The starting design is a nanobody that lies across a RING-type domain-containing protein from Bacteroidota, meeting it with all three CDR loops and part of its framework.

Target sequence: MLEIRPNCEHCNKDLPYNSEEAMICSFECTYCKECALELFENVCPSCSGNFIQRPIRPSFHLKKYPVSKERVFIPKNKNLTKQNTETYKNILPIKR

Starting nanobody: EVQLVESGGGLVQAGGSLRLSCVASGITLSKYENAWYRQPPGNERDWVATILRKNRNYADSVKGRFTVSRDNAKNTLYLQMNSLEPEDTATYYCWDYEYDIWGQGTLVTVSS

Computed backbone of the complex, before any changes:
């Protein structure tokens, strides 16, 4: 089941279940739209895959299927991300 | 030469306020991301605040008391610190994501 995580792993912005700013990679690493698309240029710093906007779980499901409370905050630096970004940003996700 | 230089630290009584500045030279401050970190004496460097183009985010311990801002015309990052507590005592560092560089730090001491 898709895990709805509470925050951007890079900048720690809160990303509640109904946020339109939450982006996920195929391994469900969670970043805000600004970090995922602008800073990382659509290249996940962990898996090198693309991001997609996290779907919103309808609120009436949240009692039975709650969001995750586990907060992961591991800021990246340019040395960890720039090389990965430059390697893959001009390669379509299907060709990576 | 690329540098970040912090200033505005000093001794202040609890409940007081300080405004830290970080002036960049040799680069334009990132239009995407800058941050403030702090290192309390004898401890690890802790995240304080981040400013992106659209968002500002704060550590829980400073939320509501500190404000990060950036003046692009002056190439300067700011940290406004209100309602200071002794636990805020630390050396404060500014950081730029694009160049992955740190300033030399400015010491803030909050007395009880």
């Amino acid at each position: 089941m898709l895990e709805i995580r509470p925050n951007c792993e890079h900048c720690n912005k809160d990303l509640p279940y109904n946020s339109e700013e939450a982006m996920i990679c195929s391994f469900e690493c969670t970043y805000c739209k600004e970090c995922a698309l602008e800073l990382f240029e659509n290249v996940c710093p962990s898996c090198s895959g693309n991001f997609i906007q996290r779907p919103i779980r309808p609120s009436f499901h949240l009692k039975k299927y709650p969001v995750s409370k586990e907060r992961v905050f591991i800021p990246k630096n340019k040395n960890l991300t720039k090389q990965n970004t430059e390697t893959y940003k001009n390669i379509l996700p299907i060709k990576r | 030469e690329v540098q970040l230089v912090e200033s505005g630290g000093g001794l202040v009584q609890a409940g007081g306020s300080l405004r830290l500045s970080c002036v960049a030279s040799g680069i334009t401050l990132s239009k995407y991301e800058n941050a403030w970190y702090r290192q309390p004496p004898g401890n690890e460097r802790d995240w304080v605040a981040t400013i992106l183009r659209k968002n500002r985010n704060y550590a829980d311990s400073v939320k509501g008391r500190f404000t990060v801002s950036r003046d692009n015309a002056k190439n300067t990052l700011y940290l406004q610190m209100n309602s200071l507590e002794p636990e805020d005592t630390a050396t404060y560092y500014c950081w730029d994501y694009e160049y992955d560089i740190w300033g030399q730090g400015t010491l803030v001491t909050v007395s009880s």

Residues are numbered sequentially along each chain, not by an antibody scheme. All structures here, and all gains and losses in binding, come from computation rather than measurement.

In CDR1, Glu33 hydrogen-bonds to target His10. CDR2 spans the target's Cys11 loop and the acidic helix carrying Glu34 and Glu38. CDR3 follows the target from Lys76 to Thr81, while framework Trp47 rests on target Asn12 and Phe73. Each candidate makes substitutions in the incumbent, the best nanobody so far, and is compared with it.

The first candidate changes glutamate 33 to threonine, arginine 53 to serine and asparagine 57 to threonine. Computed binding goes up, and it becomes the incumbent. Thr33 preserves the hydrogen bond to target His10 with a shorter, neutral side chain. Ser53 gives up a salt bridge to target Glu38 but retains the backbone bond to Glu34. Thr57 still bonds to the backbone of target Cys11 and now packs against Cys11 and Asn12 as well as Lys13. Closer packing may contribute, though no substitution is isolated.

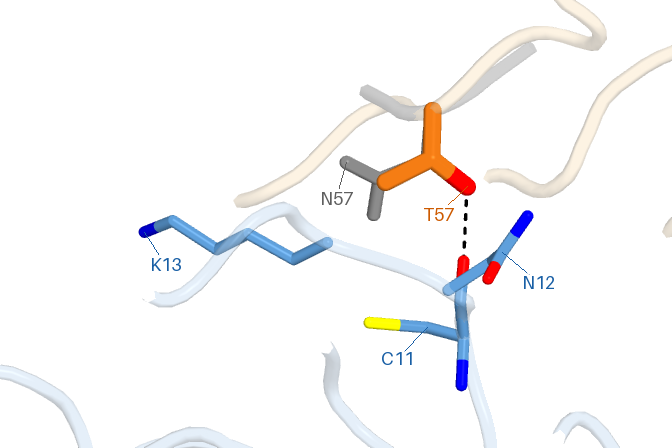
Asparagine 57 to threonine beside target Cys11, Asn12 and Lys13, with the old side chain gray, the new orange and the target's residues blue. Here and below, any dashes link polar atoms that lie close in one sampled model; the text goes by what most predictions agree on, which may be fewer bonds.

Changing leucine 52 to lysine, serine 53 to lysine and lysine 54 to tyrosine has a strongly negative predicted effect. No reliable binding arrangement emerges. Although extra lysines might seem suited to an acidic helix, one replaces leucine packed against target Cys11 and Cys35, and tyrosine cannot reproduce the salt bridge to Glu38.

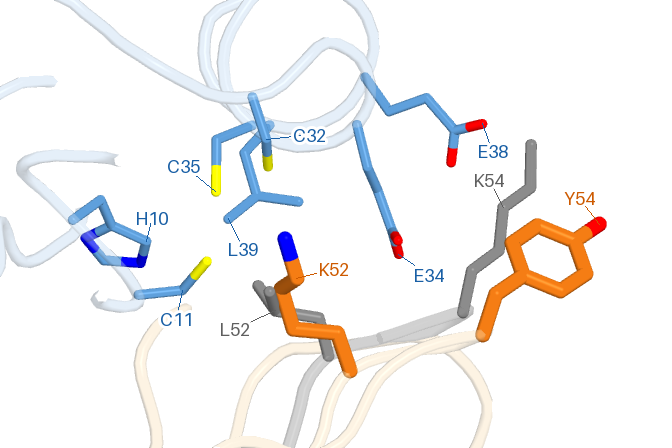
Leucine 52 to lysine and lysine 54 to tyrosine, near target Cys11, Glu34, Cys35 and Glu38.

With tyrosine 97 to valine and glutamate 98 to aspartate, computed binding goes up, and both are kept. Valine trades the ring's broad contacts, including target His10, Leu39 and Lys78, for packing on Pro75. Asp98 lacks glutamate's salt bridge but hydrogen-bonds along target Asn77, Lys78 and Asn79. The shorter pair may seat CDR3 better against this stretch.

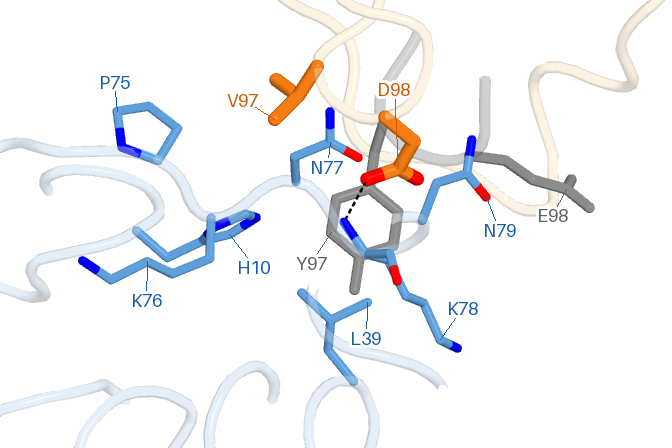
Tyrosine 97 to valine and glutamate 98 to aspartate, with target His10, Leu39 and Pro75 through Asn79.

Next come lysine 54 to tyrosine and valine 97 to glutamine. Computed binding goes down sharply. Gln97 leaves target Pro75 and gains hydrogen bonds to the Lys76 and Lys78 backbone, but Tyr54 forfeits the salt bridge to Glu38, and Asp98 loses its bonds along the target chain. The new polar contacts apparently do not compensate.

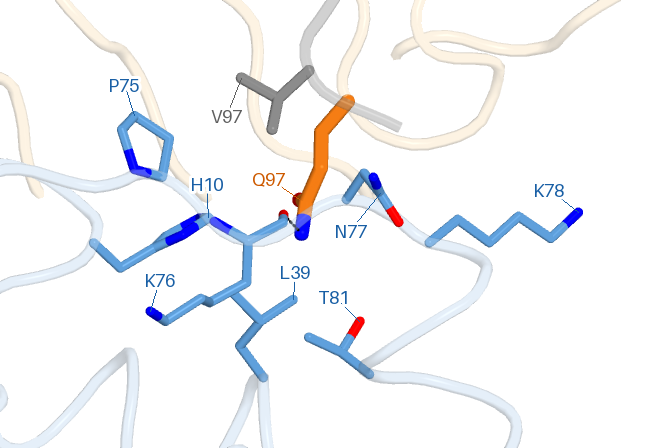
Valine 97 to glutamine among target His10, Pro75, Lys76, Asn77 and Lys78.

For threonine 33 to glycine with valine 97 to tyrosine, the predicted effect is heavily negative. Tyrosine recovers its original contacts, while glycine, having no side chain, loses hold of target His10. Either the missing hydrogen bond or the returning bulk could be responsible.

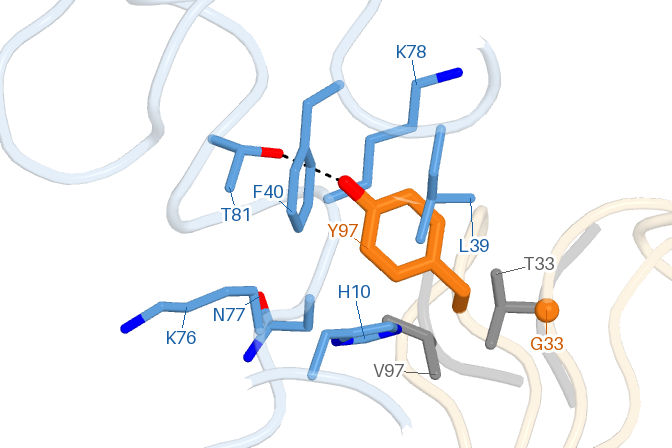
Threonine 33 to glycine and valine 97 to tyrosine near target His10, Leu39 and Lys78, with the old binder laid onto the new pose.

Threonine 50 to serine and aspartate 98 to threonine send computed binding far down, leaving no dependable pose. Serine lacks a methyl group that may help Thr50 pack on target Cys11, and Thr98 removes the negative charge beside target Lys78.

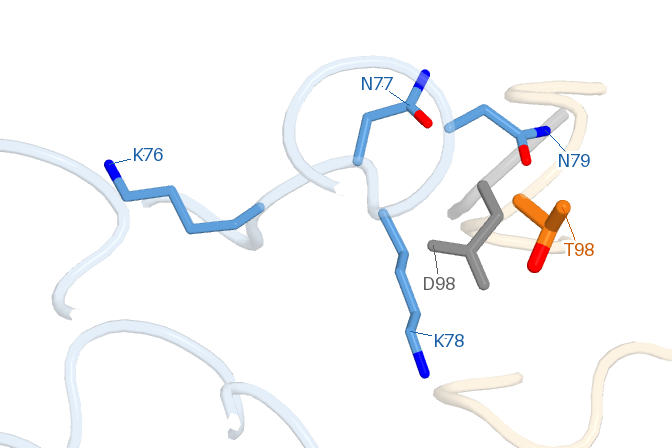
Aspartate 98 to threonine by target Asn77, Lys78 and Asn79, with the variant laid onto the earlier pose.

A candidate pairs asparagine 55 to aspartate with valine 97 to isoleucine. The predicted effect is very negative, and its placement is uncertain. Asn55 hydrogen-bonds to target Glu34, so aspartate would bring like charges together. Isoleucine might also crowd target Pro75.

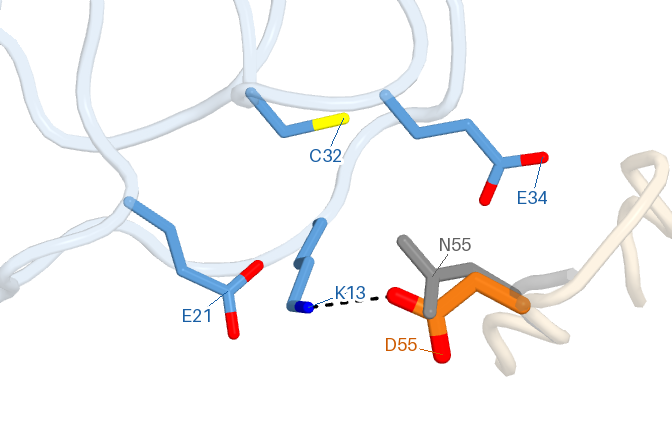
Asparagine 55 to aspartate near target Lys13, Glu21 and Glu34.

When the substitutions are tyrosine 32 to histidine and asparagine 55 to glycine, computed binding goes up, giving a new incumbent. Tyr32 had no persistent target contact, and histidine only grazes target Lys78. Gly55 sheds the side-chain bond to target Glu34 but keeps the backbone one. Glycine may ease the CDR2 turn, although the contacts themselves do not explain the gain.

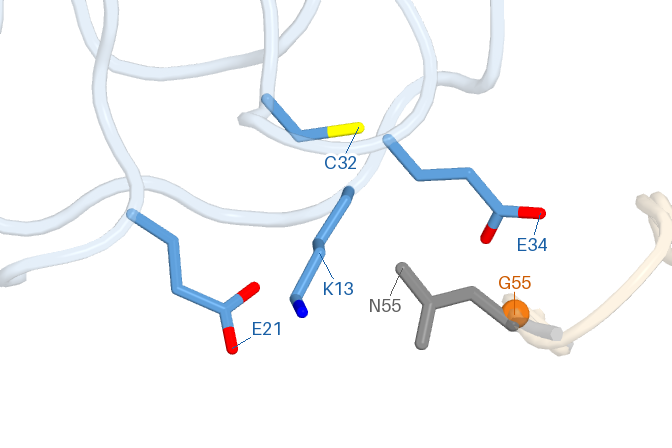
Asparagine 55 to glycine near target Lys13, Glu21 and Glu34.

Threonine 50 to isoleucine together with leucine 52 to asparagine brings a steep drop in computed binding. No convincing complex forms. Both original residues pack on target Cys11, and Leu52 also covers Glu34 and Cys35. Enlarging one while making the other polar plausibly spoils that fit.

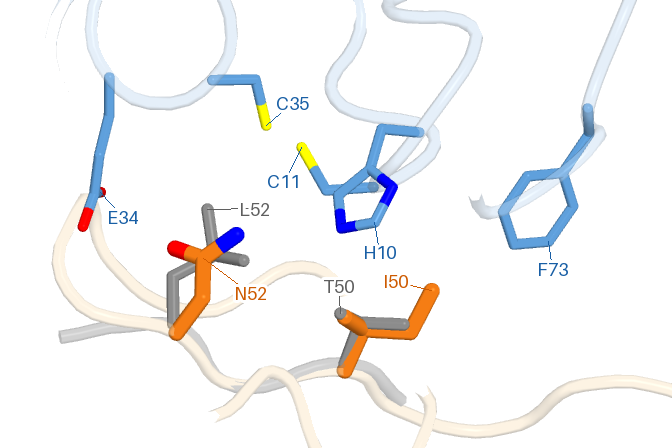
Threonine 50 to isoleucine and leucine 52 to asparagine around target Cys11, Glu34 and Cys35, with the variant laid onto the earlier pose.

The predicted effect of tryptophan 95 to tyrosine plus aspartate 98 to methionine is strongly negative, with no settled pose. Tyrosine offers target Pro75 a smaller ring, and methionine cannot form the salt bridge that Asp98 makes with target Lys78 in the incumbent.

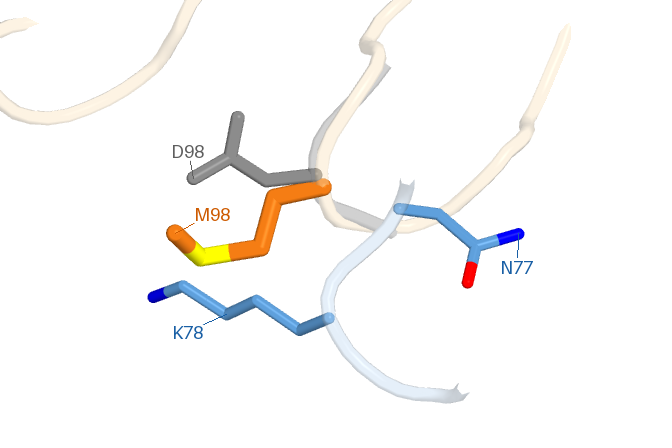
Aspartate 98 to methionine beside target Asn77 and Lys78, with the variant laid onto the earlier pose.

After threonine 33 to serine and tyrosine 99 to leucine, computed binding goes down a long way and the pose is unresolved. Serine keeps a hydroxyl for target His10 but has less surface to pack with. Tyr99 only brushes target Lys78, so its role may be in shaping CDR3.

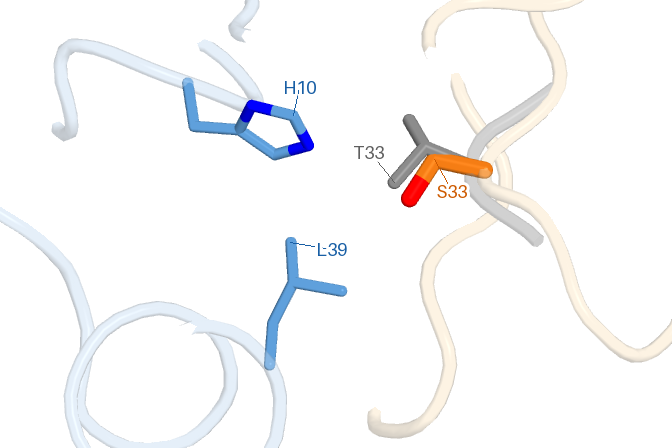
Threonine 33 to serine by target His10 and Leu39, with the variant laid onto the earlier pose.

Serine 53 to asparagine and threonine 57 to asparagine have a positive predicted effect and are carried forward. Position 53 still bonds through its backbone to target Glu34, and position 57 still bonds to the Cys11 backbone and packs on Lys13. These unchanged contacts offer no explanation. The return of Asn57 also cautions against crediting threonine for the first candidate's gain.

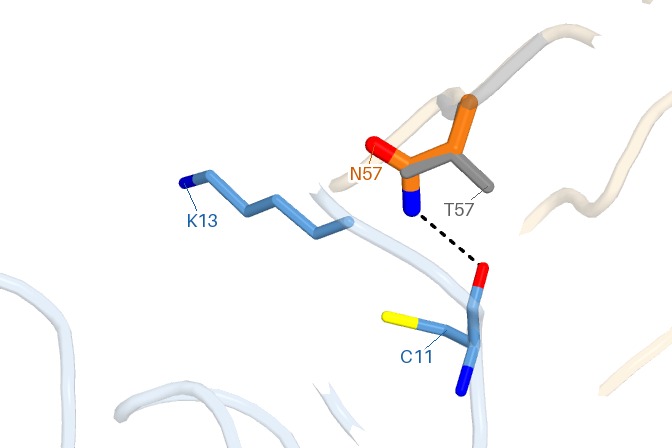
Threonine 57 to asparagine beside target Cys11 and Lys13.

With threonine 50 to aspartate and asparagine 53 to arginine, computed binding goes down greatly, and the nanobody finds no clear seat. Arg53 was accommodated in the starting design, so suspicion falls more on pressing a carboxylate against target Cys11.

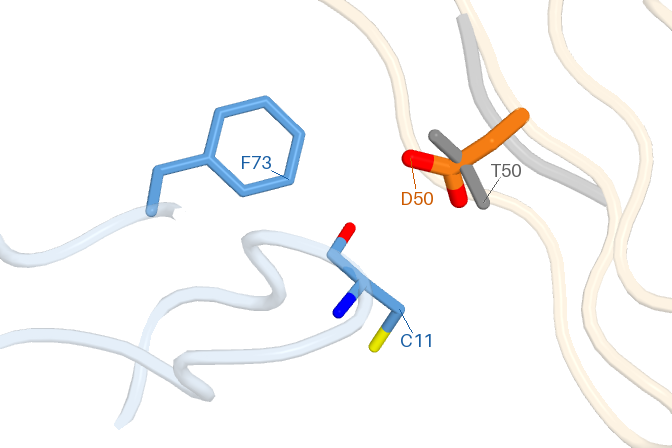
Threonine 50 to aspartate near target Cys11 and Phe73, with the variant laid onto the earlier pose.

Combining lysine 54 to glutamine with tryptophan 95 to leucine is sharply negative in the prediction, which yields no trustworthy pose. Glutamine lacks the charge to pair with target Glu38, and leucine removes the aromatic surface against target Pro75.

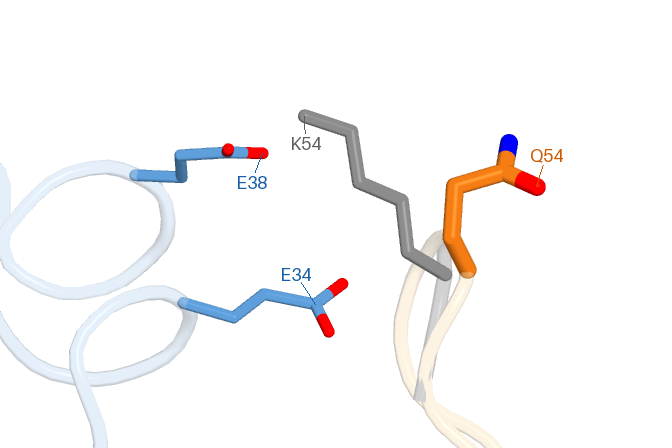
Lysine 54 to glutamine by target Glu34 and Glu38, with the variant laid onto the earlier pose.

Another candidate changes leucine 52 to phenylalanine, valine 97 to threonine and aspartate 98 to glutamine. Computed binding goes down steeply, and the nanobody sits differently. Phe52 lies on target Arg71 and Phe73, suggesting that the ring does not suit leucine's place by the cysteines. Thr97 still touches target Pro75, but Gln98 makes no lasting contact.

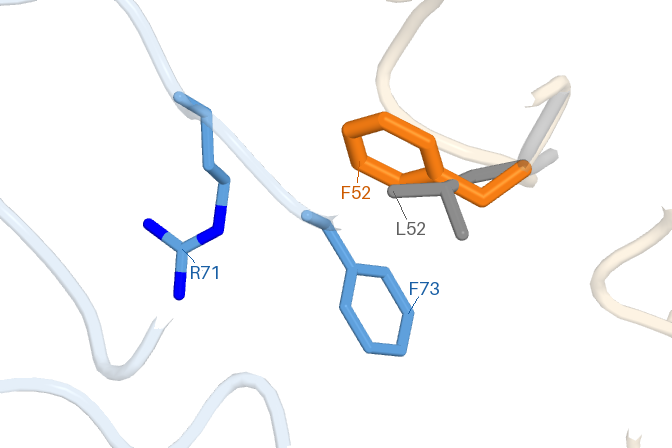
Leucine 52 to phenylalanine with target Arg71 and Phe73, the old binder laid onto the new pose.

Leucine 52 to glutamine and asparagine 57 to aspartate give a large negative predicted effect and an undefined pose. Glutamine puts a polar group against the target's cysteines. Aspartate might attract target Lys13, but its side chain cannot donate a hydrogen bond to the Cys11 backbone.

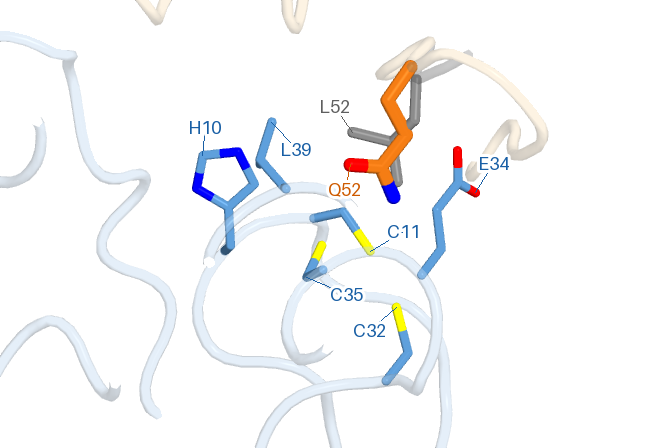
Leucine 52 to glutamine near target Cys11, Glu34 and Cys35, with the variant laid onto the earlier pose.

Under threonine 50 to valine and glycine 55 to histidine, computed binding goes far down, with no credible placement. Valine keeps threonine's shape beside target Cys11 but loses its hydroxyl, while histidine may crowd the turn over target Glu34.

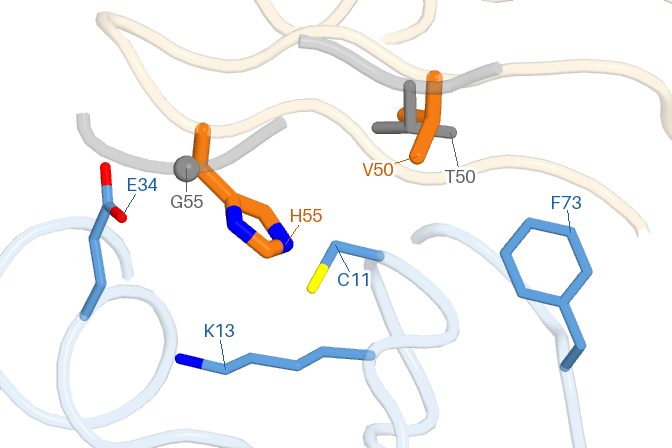
Threonine 50 to valine and glycine 55 to histidine, among target Cys11, Lys13, Glu34 and Phe73.

For glycine 55 to asparagine with aspartate 98 to glutamate, the predicted effect is markedly negative. Asn55 hydrogen-bonds to target Glu34, but the backbone bonds from positions 53 and 55 disappear, and Leu52 lifts off target Cys11 and Cys35. Glu98 stays against target Lys78 without the salt bridge. Even these conservative substitutions seem to unsettle both loops.

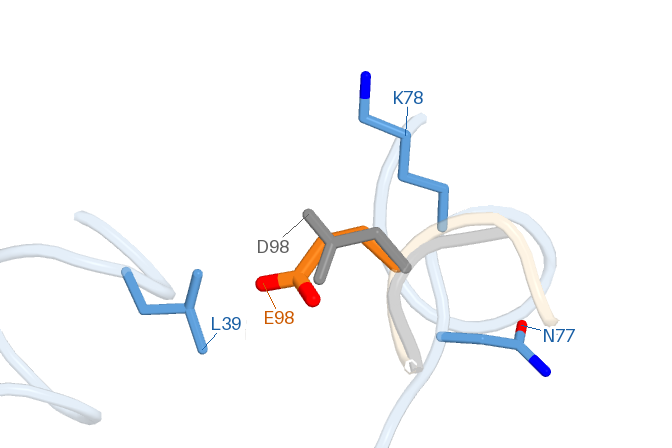
Aspartate 98 to glutamate near target Leu39, Asn77 and Lys78.

The best design overall is the incumbent formed by serine 53 to asparagine and threonine 57 to asparagine. It differs from the start by His32, Thr33, Asn53, Gly55, Val97 and Asp98. Its predicted binding is far stronger, and its interface is modelled with confidence.

Final nanobody: EVQLVESGGGLVQAGGSLRLSCVASGITLSKHTNAWYRQPPGNERDWVATILNKGRNYADSVKGRFTVSRDNAKNTLYLQMNSLEPEDTATYYCWDVDYDIWGQGTLVTVSS

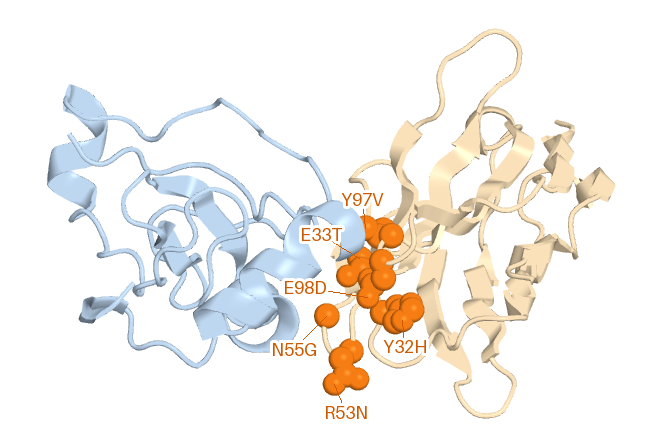
The final complex, with the target pale blue, the binder pale orange and side chains that differ from the start as orange spheres.

Because the substitutions came in groups, preferences at single positions remain inferences. Around the target's His10 and Cys11, the predictions favor compact side chains: Thr33 bonding to His10, Thr50 and aliphatic Leu52 packing on Cys11, and a neutral hydrogen-bond donor at 57. Framework Trp47 covers target Asn12 and Phe73. At the acidic helix, they favor the backbone of positions 53 to 55 gripping target Glu34, with glycine at 55 and Lys54 reaching Glu38. In CDR3, they favor Trp95 and a small Val97 on target Pro75, and Asp98 against Lys78.

The predictions argue against polar or aromatic replacements for Leu52, replacing Thr50, shrinking Thr33, placing acid or bulk at 55, and removing the charge at 54 or 98. On this target, a close fit with a few well-placed charges appears to matter more than adding side-chain contacts.